The binder covers a surface of strands and loops on a VOC family protein from a Dehalococcoidia bacterium. The strands offer mostly hydrophobic side chains, while the loops add prolines, arginines, aspartates and exposed backbone. Every structure and binding outcome here is predicted, and none is measured.

Target sequence: MIVFEDIYHVGIIVPDIEAAMRELGSRFGVGWRDPSTANVLVRDHMGERMLSPRVTFCDQSTPIALELIEALPDTVWQCGEGSQLHHFGLYVDSVEEAIGDLGAGMTLEMAGLDRDGMLAGFCYVNDAVGVRMELVERGGLPPLKD

Starting binder: MLAAILKRKKEEVILYFDEDDDGYPALPKIESKNGGYLSIFFKQILNLADSIDEAKEELKEFAENNGFTLEFKEVEQ

Predicted complex (target, then binder):
Amino acid sequence: MIVFEDIYHVGIIVPDIEAAMRELGSRFGVGWRDPSTANVLVRDHMGERMLSPRVTFCDQSTPIALELIEALPDTVWQCGEGSQLHHFGLYVDSVEEAIGDLGAGMTLEMAGLDRDGMLAGFCYVNDAVGVRMELVERGGLPPLKD
Amino acid sequence: MLAAILKRKKEEVILYFDEDDDGYPALPKIESKNGGYLSIFFKQILNLADSIDEAKEELKEFAENNGFTLEFKEVEQ
Repeated sequence: MIVFEDIYHVGIIVPDIEAAMRELGSRFGVGWRDPSTANVLVRDHMGERMLSPRVTFCDQSTPIALELIEALPDTVWQCGEGSQLHHFGLYVDSVEEAIGDLGAGMTLEMAGLDRDGMLAGFCYVNDAVGVRMELVERGGLPPLKD
Repeated sequence: MLAAILKRKKEEVILYFDEDDDGYPALPKIESKNGGYLSIFFKQILNLADSIDEAKEELKEFAENNGFTLEFKEVEQ
């Protein structure tokens, strides 16, 4: 179930994460956590595969945080020459249930997988209007403002 | 129960994990200071590991790659 009040971040794809941290940090007066990467197992248009996105979040002082993701070609995290305002991120109780409830005109672009190959953790969906959303499973997660 | 304590200059995260009924690692609780955004990565590590020992090795790799210190402790409760 997608609920507007559960939006907690805006994601931006950037070609150079350190440069974006400097420029946007200066623009907005925010600091950043150090970038982090890890392997995530996903299913997307190329099948099941391991990807290693590199990400950071601003030091949050508001209800909505900024996320930067370094561009990764041939994935949902690709971008053109410059940066791309990319998605709203929001919590859901279950990625699998939320995907099962998608209406006409919405498409699944990528989903995280568990060890059994079931949809879990997070996913990216896009709608016919052209708005991308990242759905992130709630539960066991600390809030961004901790 | 096992606690993994990860620290970097701005983030502190404690992962509490144990075996589920089928013997696979489960992550019932995360505590963090500024590290909540990493929870997807930690869930992926625990979701994909076949054993507690594998989860520990993957967390060591995560910590090394991202500049965290890592300590494991056995905890009660």

The first helix of this 77-residue minibinder supplies most of the contacts, reaching target V40, F57, R115 and L141, with help from the strands, loops and second helix. Each mutant is made from the current lead, initially the starting binder, and compared with it. Changes are always in the binder.

The first mutant combines Y24→W, P25→M and S32→F. In a loop, Y24 rests against target R115 and P25 grazes it, while strand residue S32 hydrogen-bonds to target D146. Predicted affinity decreases sharply, and the binder cannot be placed reliably. Phenylalanine lacks serine's hydroxyl and losing proline may loosen the loop, but the effects cannot be separated.

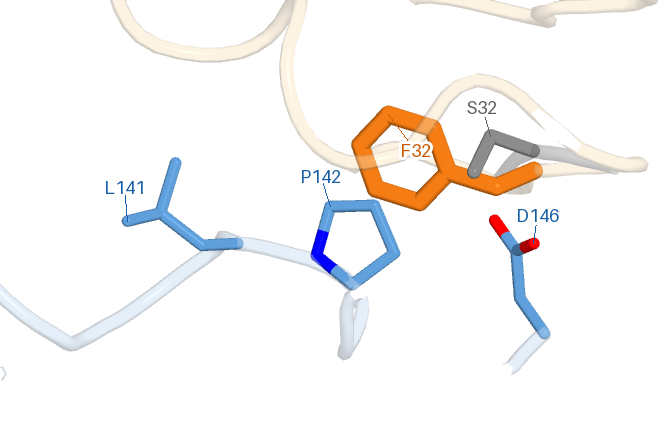
S32→F overlaid on the earlier pose near target L141, P142 and D146, with the old side chain gray, the new one orange and target residues blue. The close-ups each come from a single predicted structure, whose polar contacts are dashed; the text counts only contacts that most of the models share.

Next come R8→Y, I30→V and K43→E. Strand residues R8 and I30 respectively hydrogen-bond to target D34 and S36 and lean on target P142; helical K43 skims target E137 and L141. Predicted binding is greatly reduced. No dependable pose emerges, perhaps because arginine's bonds disappear while a negative charge arrives beside target E137.

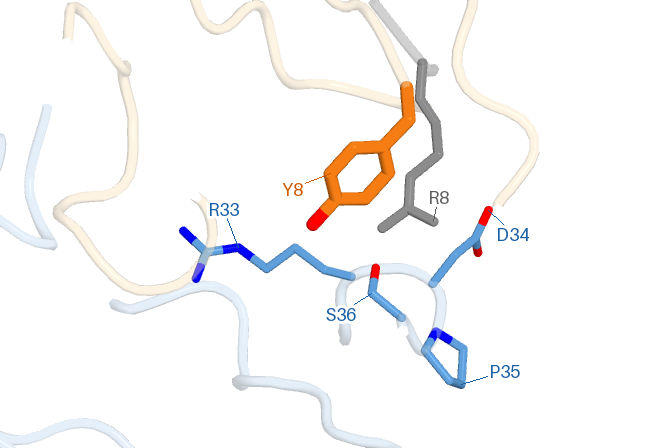
R8→Y overlaid on the earlier pose beside target R33, D34, P35 and S36.

E11→M alters a second-strand residue that lies against target R33. This single change is predicted to destabilize the complex severely, leaving its geometry uncertain. The acid may complement the nearby arginine, though so modest a contact hardly explains the size of the loss.

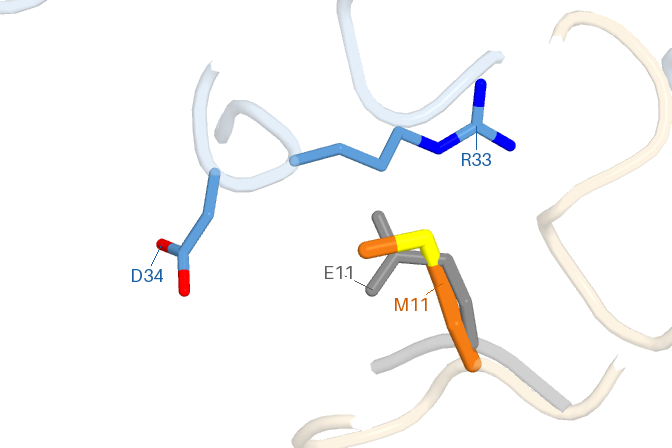
E11→M overlaid on the earlier pose near target R33 and D34.

F41→W changes a first-helix ring nestled among target S36, T37, A38, V40, P53 and V55. Predicted affinity increases, and this mutant becomes the current lead. Tryptophan keeps those neighbours and adds a hydrogen bond to target S36, although binder R8 gives up its own bond there. The larger ring with its NH donor seems to suit a hydrophobic patch with a polar edge.

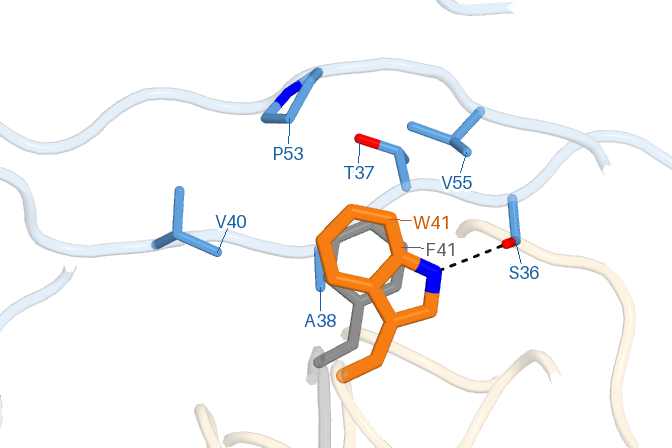
F41→W among target S36, T37, A38, V40, P53 and V55.

E11→D, S39→D and F62→W are tried together. E11 now only brushes target R33 and D34, S39 in the first helix meets target L141 and P142, and F62 in the second covers target T37 and A38. Predicted affinity decreases steeply, with no trustworthy placement. Charge against hydrophobic residues, a crowded ring or the shorter acid could each contribute.

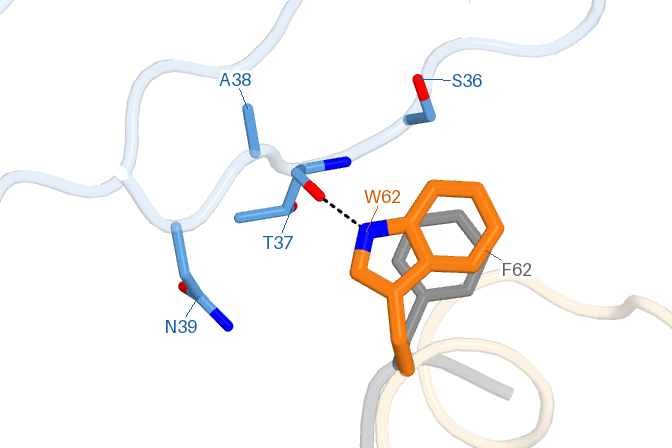
F62→W beside target S36, T37, A38 and N39.

Another mutant joins S39→D with L38→R and E61→Q. S39 sits against target L141 and P142, while the helical L38 and E61 lightly touch target S36 and N39, respectively. Predicted binding is reduced. The pose shifts, D39 and Q61 have no lasting partners, and bonds to target D146 are lost. R38 lies near target R33, so repulsion may compound the lost packing.

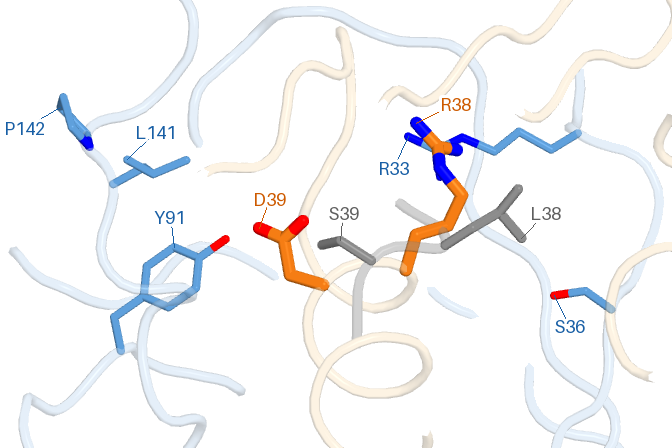
L38→R and S39→D with target R33, S36, Y91, L141 and P142.

G36→D adds a side chain where the first helix hydrogen-bonds through its backbone to target D146. The change is predicted to destabilize the complex. D36 finds no steady contact, binder S32 and N34 release target D146, and I30 leaves target P142; new bonds from binder K43 do not compensate. The added acid plausibly repels the target aspartate or crowds its loop.

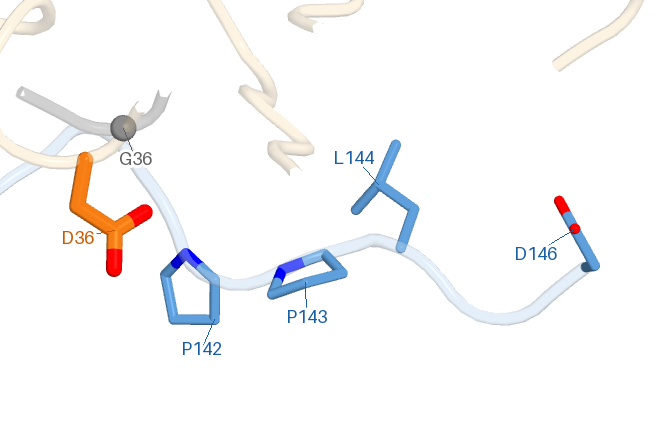
G36→D near target P142, P143, L144 and D146.

K43→R and L46→M both fall in the first helix. K43 contacts target L141 and bonds to the backbone of target G139, and the L46 backbone bonds to target R115. Predicted binding is improved, and both changes join W41 in the current lead. R43 hydrogen-bonds to the backbone of target G121, E137 and G139, while M46 keeps the existing bond. Arginine's broad array of donors is the likelier cause, although neither change is tested alone.

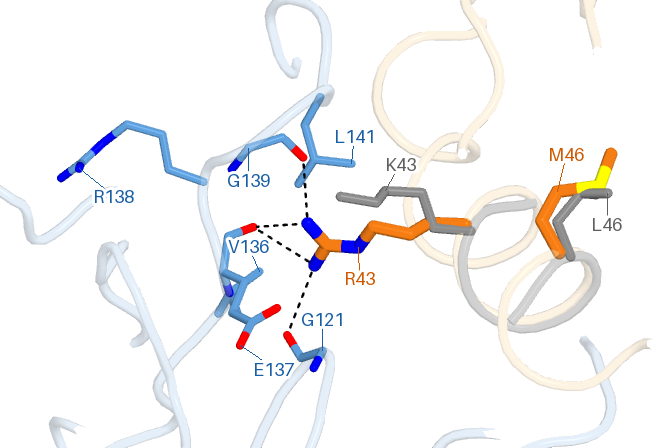
K43→R and L46→M with target G121, V136, E137, R138, G139 and L141.

Y37→W, D50→N and E58→D follow. In the first helix, Y37 lies against target R33, F57 and L144 and bonds to the backbone of target D34 and L144. Loop residue D50 grazes target R115, and helical E58 grazes target N39. The set is predicted to stabilize the complex and is carried into the current lead. W37 loses tyrosine's hydrogen bonds but extends its packing to target S36 and T56, while N50 stays marginal and D58 has no stable contact. Binder N34 and Q44 gain bonds to target R33 and L113, respectively. Wider aromatic coverage may be responsible, though removing a charge could also matter.

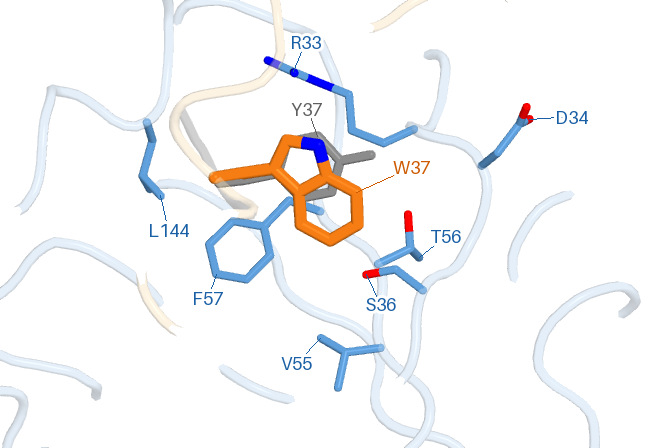
Y37→W among target R33, D34, S36, V55, T56, F57 and L144.

N47→Q and A49→N alter the end of the first helix and the following loop. Both original residues bond through their backbones to target R115, and N47 also rests on target D114. A large decrease in predicted affinity follows, and the pose is unresolved. Larger side chains may disturb the backbone geometry those bonds need.

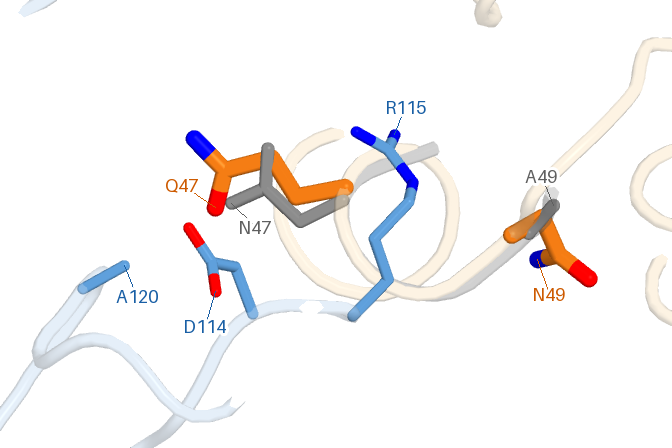
N47→Q and A49→N overlaid on the earlier pose near target D114, R115 and A120.

The next mutant carries K10→R, I30→R and Q44→L. Loop residue K10 skims target W32 and D59, I30 meets target P142, and helical Q44 contacts target V40 while bonding to the backbone of target L113. Predicted binding is reduced. R10 stays peripheral, R30 only brushes target G140, and L44 contacts target V40 and F122 without the hydrogen bond. Binder S32 and N34 also lose target D146, suggesting a looser hold on that loop.

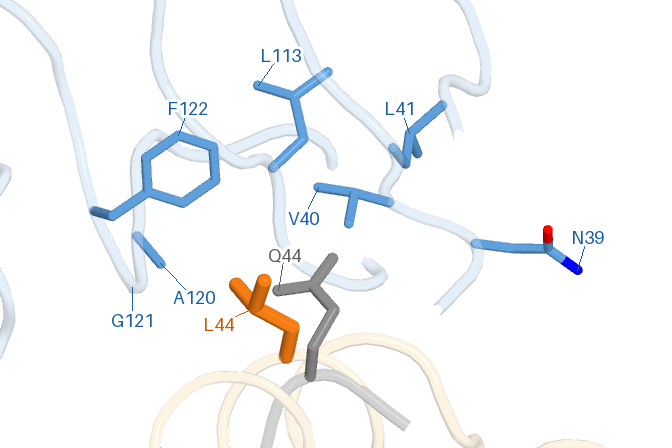
Q44→L with target N39, V40, L41, L113, A120, G121 and F122.

L38→D, A49→D and N66→D each introduce an acid. L38 lies at the edge of target S36, the A49 backbone bonds to target R115, and N66 in the second helix contacts target S36 and bonds to the backbone of target T37. The combination is predicted to destabilize the complex greatly, and no clear arrangement remains. Aspartate lacks asparagine's side-chain donor, and partly burying new charges may be costly.

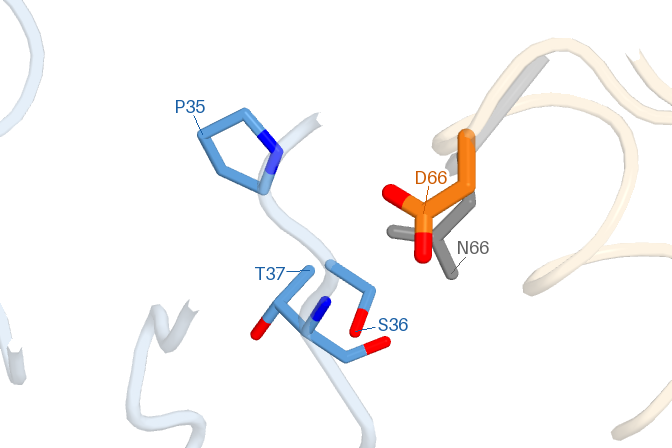
N66→D overlaid on the earlier pose beside target P35, S36 and T37.

W41→F and R43→K restore starting residues, alongside M46→I. W41 fills the patch around target V40 and bonds to target S36, R43 bonds to target G121, E137 and G139, and the M46 backbone holds target R115. Predicted affinity decreases. F41 loses the hydrogen bond and the contact with target P53, K43 trades its backbone partners for a salt bridge to target E137, and I46 keeps its bond. This supports the inference that tryptophan and arginine help through their hydrogen bonding and reach.

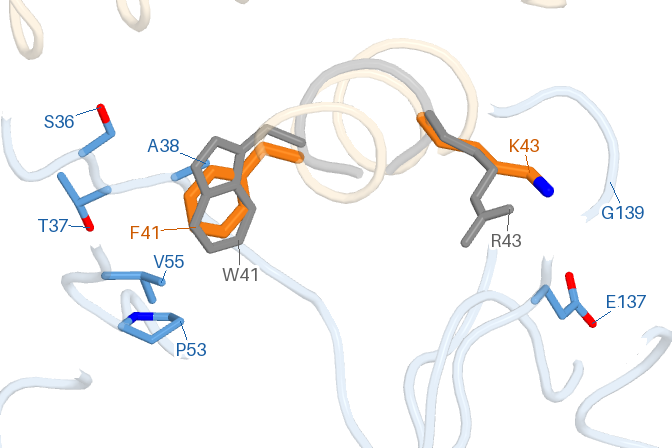
W41→F and R43→K with target S36, T37, A38, P53, V55, E137 and G139.

G35→Y replaces a loop glycine whose backbone bonds to target D146. Predicted binding is sharply reduced. Y35 makes no persistent contact, binder S32 and N34 lose target D146, and I30 loses target P142, although N34 engages target R33 more. The loop apparently cannot house a large ring and keep its position.

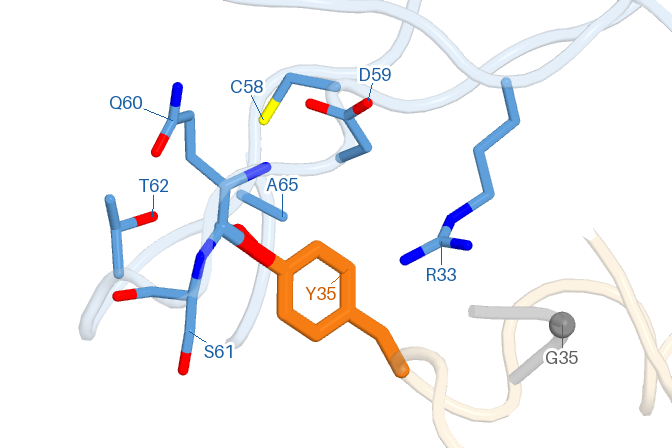
G35→Y, with the old binder overlaid on the new pose, near target R33, C58, D59, Q60, S61, T62 and A65.

E11→Q, R43→Q and Q44→R come as a group. E11 lightly touches target R33 and D34, R43 bonds to target backbone at G121, E137 and G139, and Q44 engages target V40 and L113. Predicted affinity decreases drastically, without a credible pose. Glutamine probably cannot reproduce arginine's network, but either other change may share the responsibility.

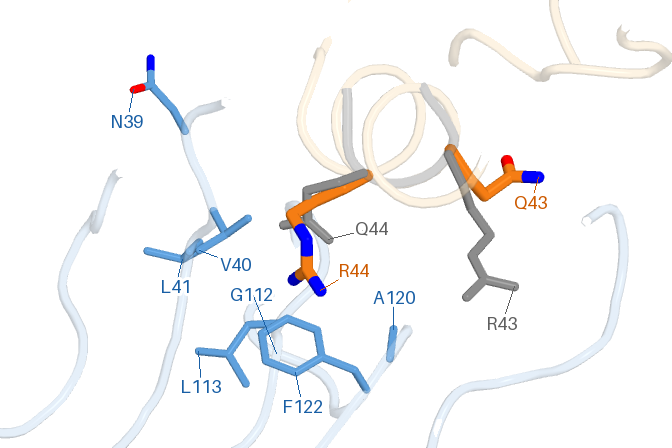
R43→Q and Q44→R overlaid on the earlier pose near target N39, V40, L41, G112, L113, A120 and F122.

N47→L swaps the helical residue that rests on target D114 and bonds through its backbone to target R115. Predicted binding is essentially unchanged, and the current lead stays. Leucine preserves these contacts, so the amide appears dispensable. The earlier loss with N47→Q and A49→N may therefore owe more to position 49, though glutamine is untested alone.

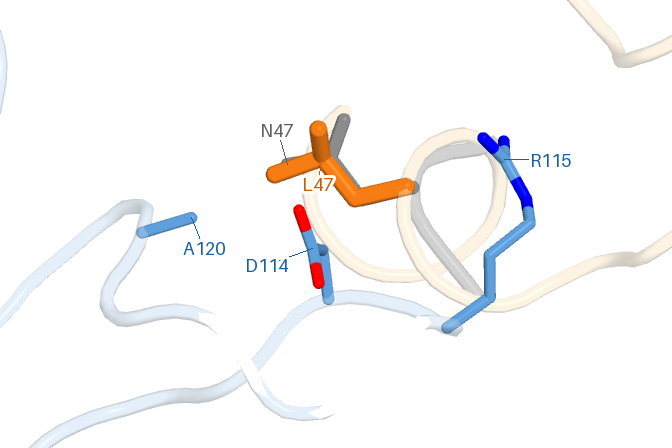
N47→L beside target D114, R115 and A120.

G35→A adds a methyl group to the loop glycine that bonds to target D146. Predicted affinity stays about the same, and the change is not kept. A35 only grazes target R33 and D146, while binder K9 gains a salt bridge to target D34. The neighbouring bonds to target D146 survive, suggesting that tyrosine's bulk costs more than losing glycine's own bond.

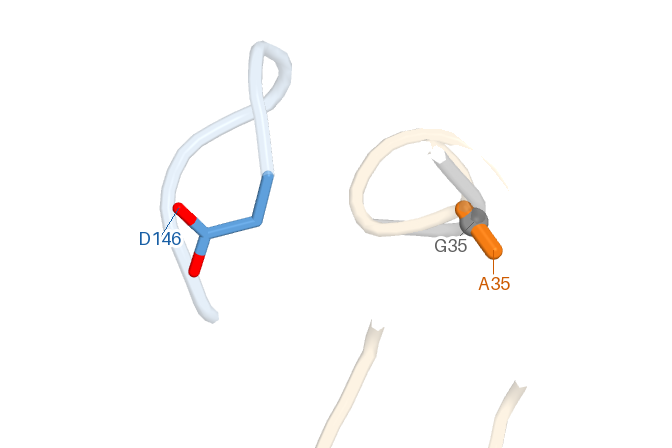
G35→A beside target D146.

The best design overall carries Y37→W, F41→W, K43→R, L46→M, D50→N and E58→D. Its predicted binding is greatly improved over the start, and its interface is modelled with confidence.

Final binder: MLAAILKRKKEEVILYFDEDDDGYPALPKIESKNGGWLSIWFRQIMNLANSIDEAKEDLKEFAENNGFTLEFKEVEQ

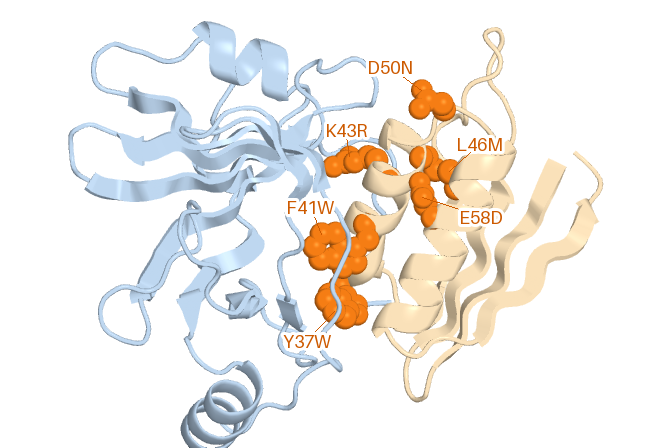
The whole final complex, with the target pale blue, the binder pale orange and side chains that differ from the start as orange spheres.

For this target, the predictions favor a helix with large aromatics at binder positions 37 and 41. W37 spans target R33, F57 and L144, and W41 covers the patch around target V40 while bonding to target S36; only the gain from W41 is isolated. The same helix should offer donors to exposed target backbone, with R43 reaching target G121, E137 and G139, and Q44 reaching target L113.

On one flank, the binder backbone at 46, 47 and 49 holds target R115, and position 47 accepts asparagine or leucine. On the other, the favored designs keep hydrophobic I30 against target P142, with S32 and the backbone of 34 to 36 around target D146. Glycine or alanine fits at 35, and glycine is preferred to aspartate at 36. The predictions argue against a bulky ring at 35 and methionine in place of E11. Less certainly, because these changes come in groups, they also disfavor charge at binder positions 30, 38, 39 and 44, and acids at 43, 49 and 66.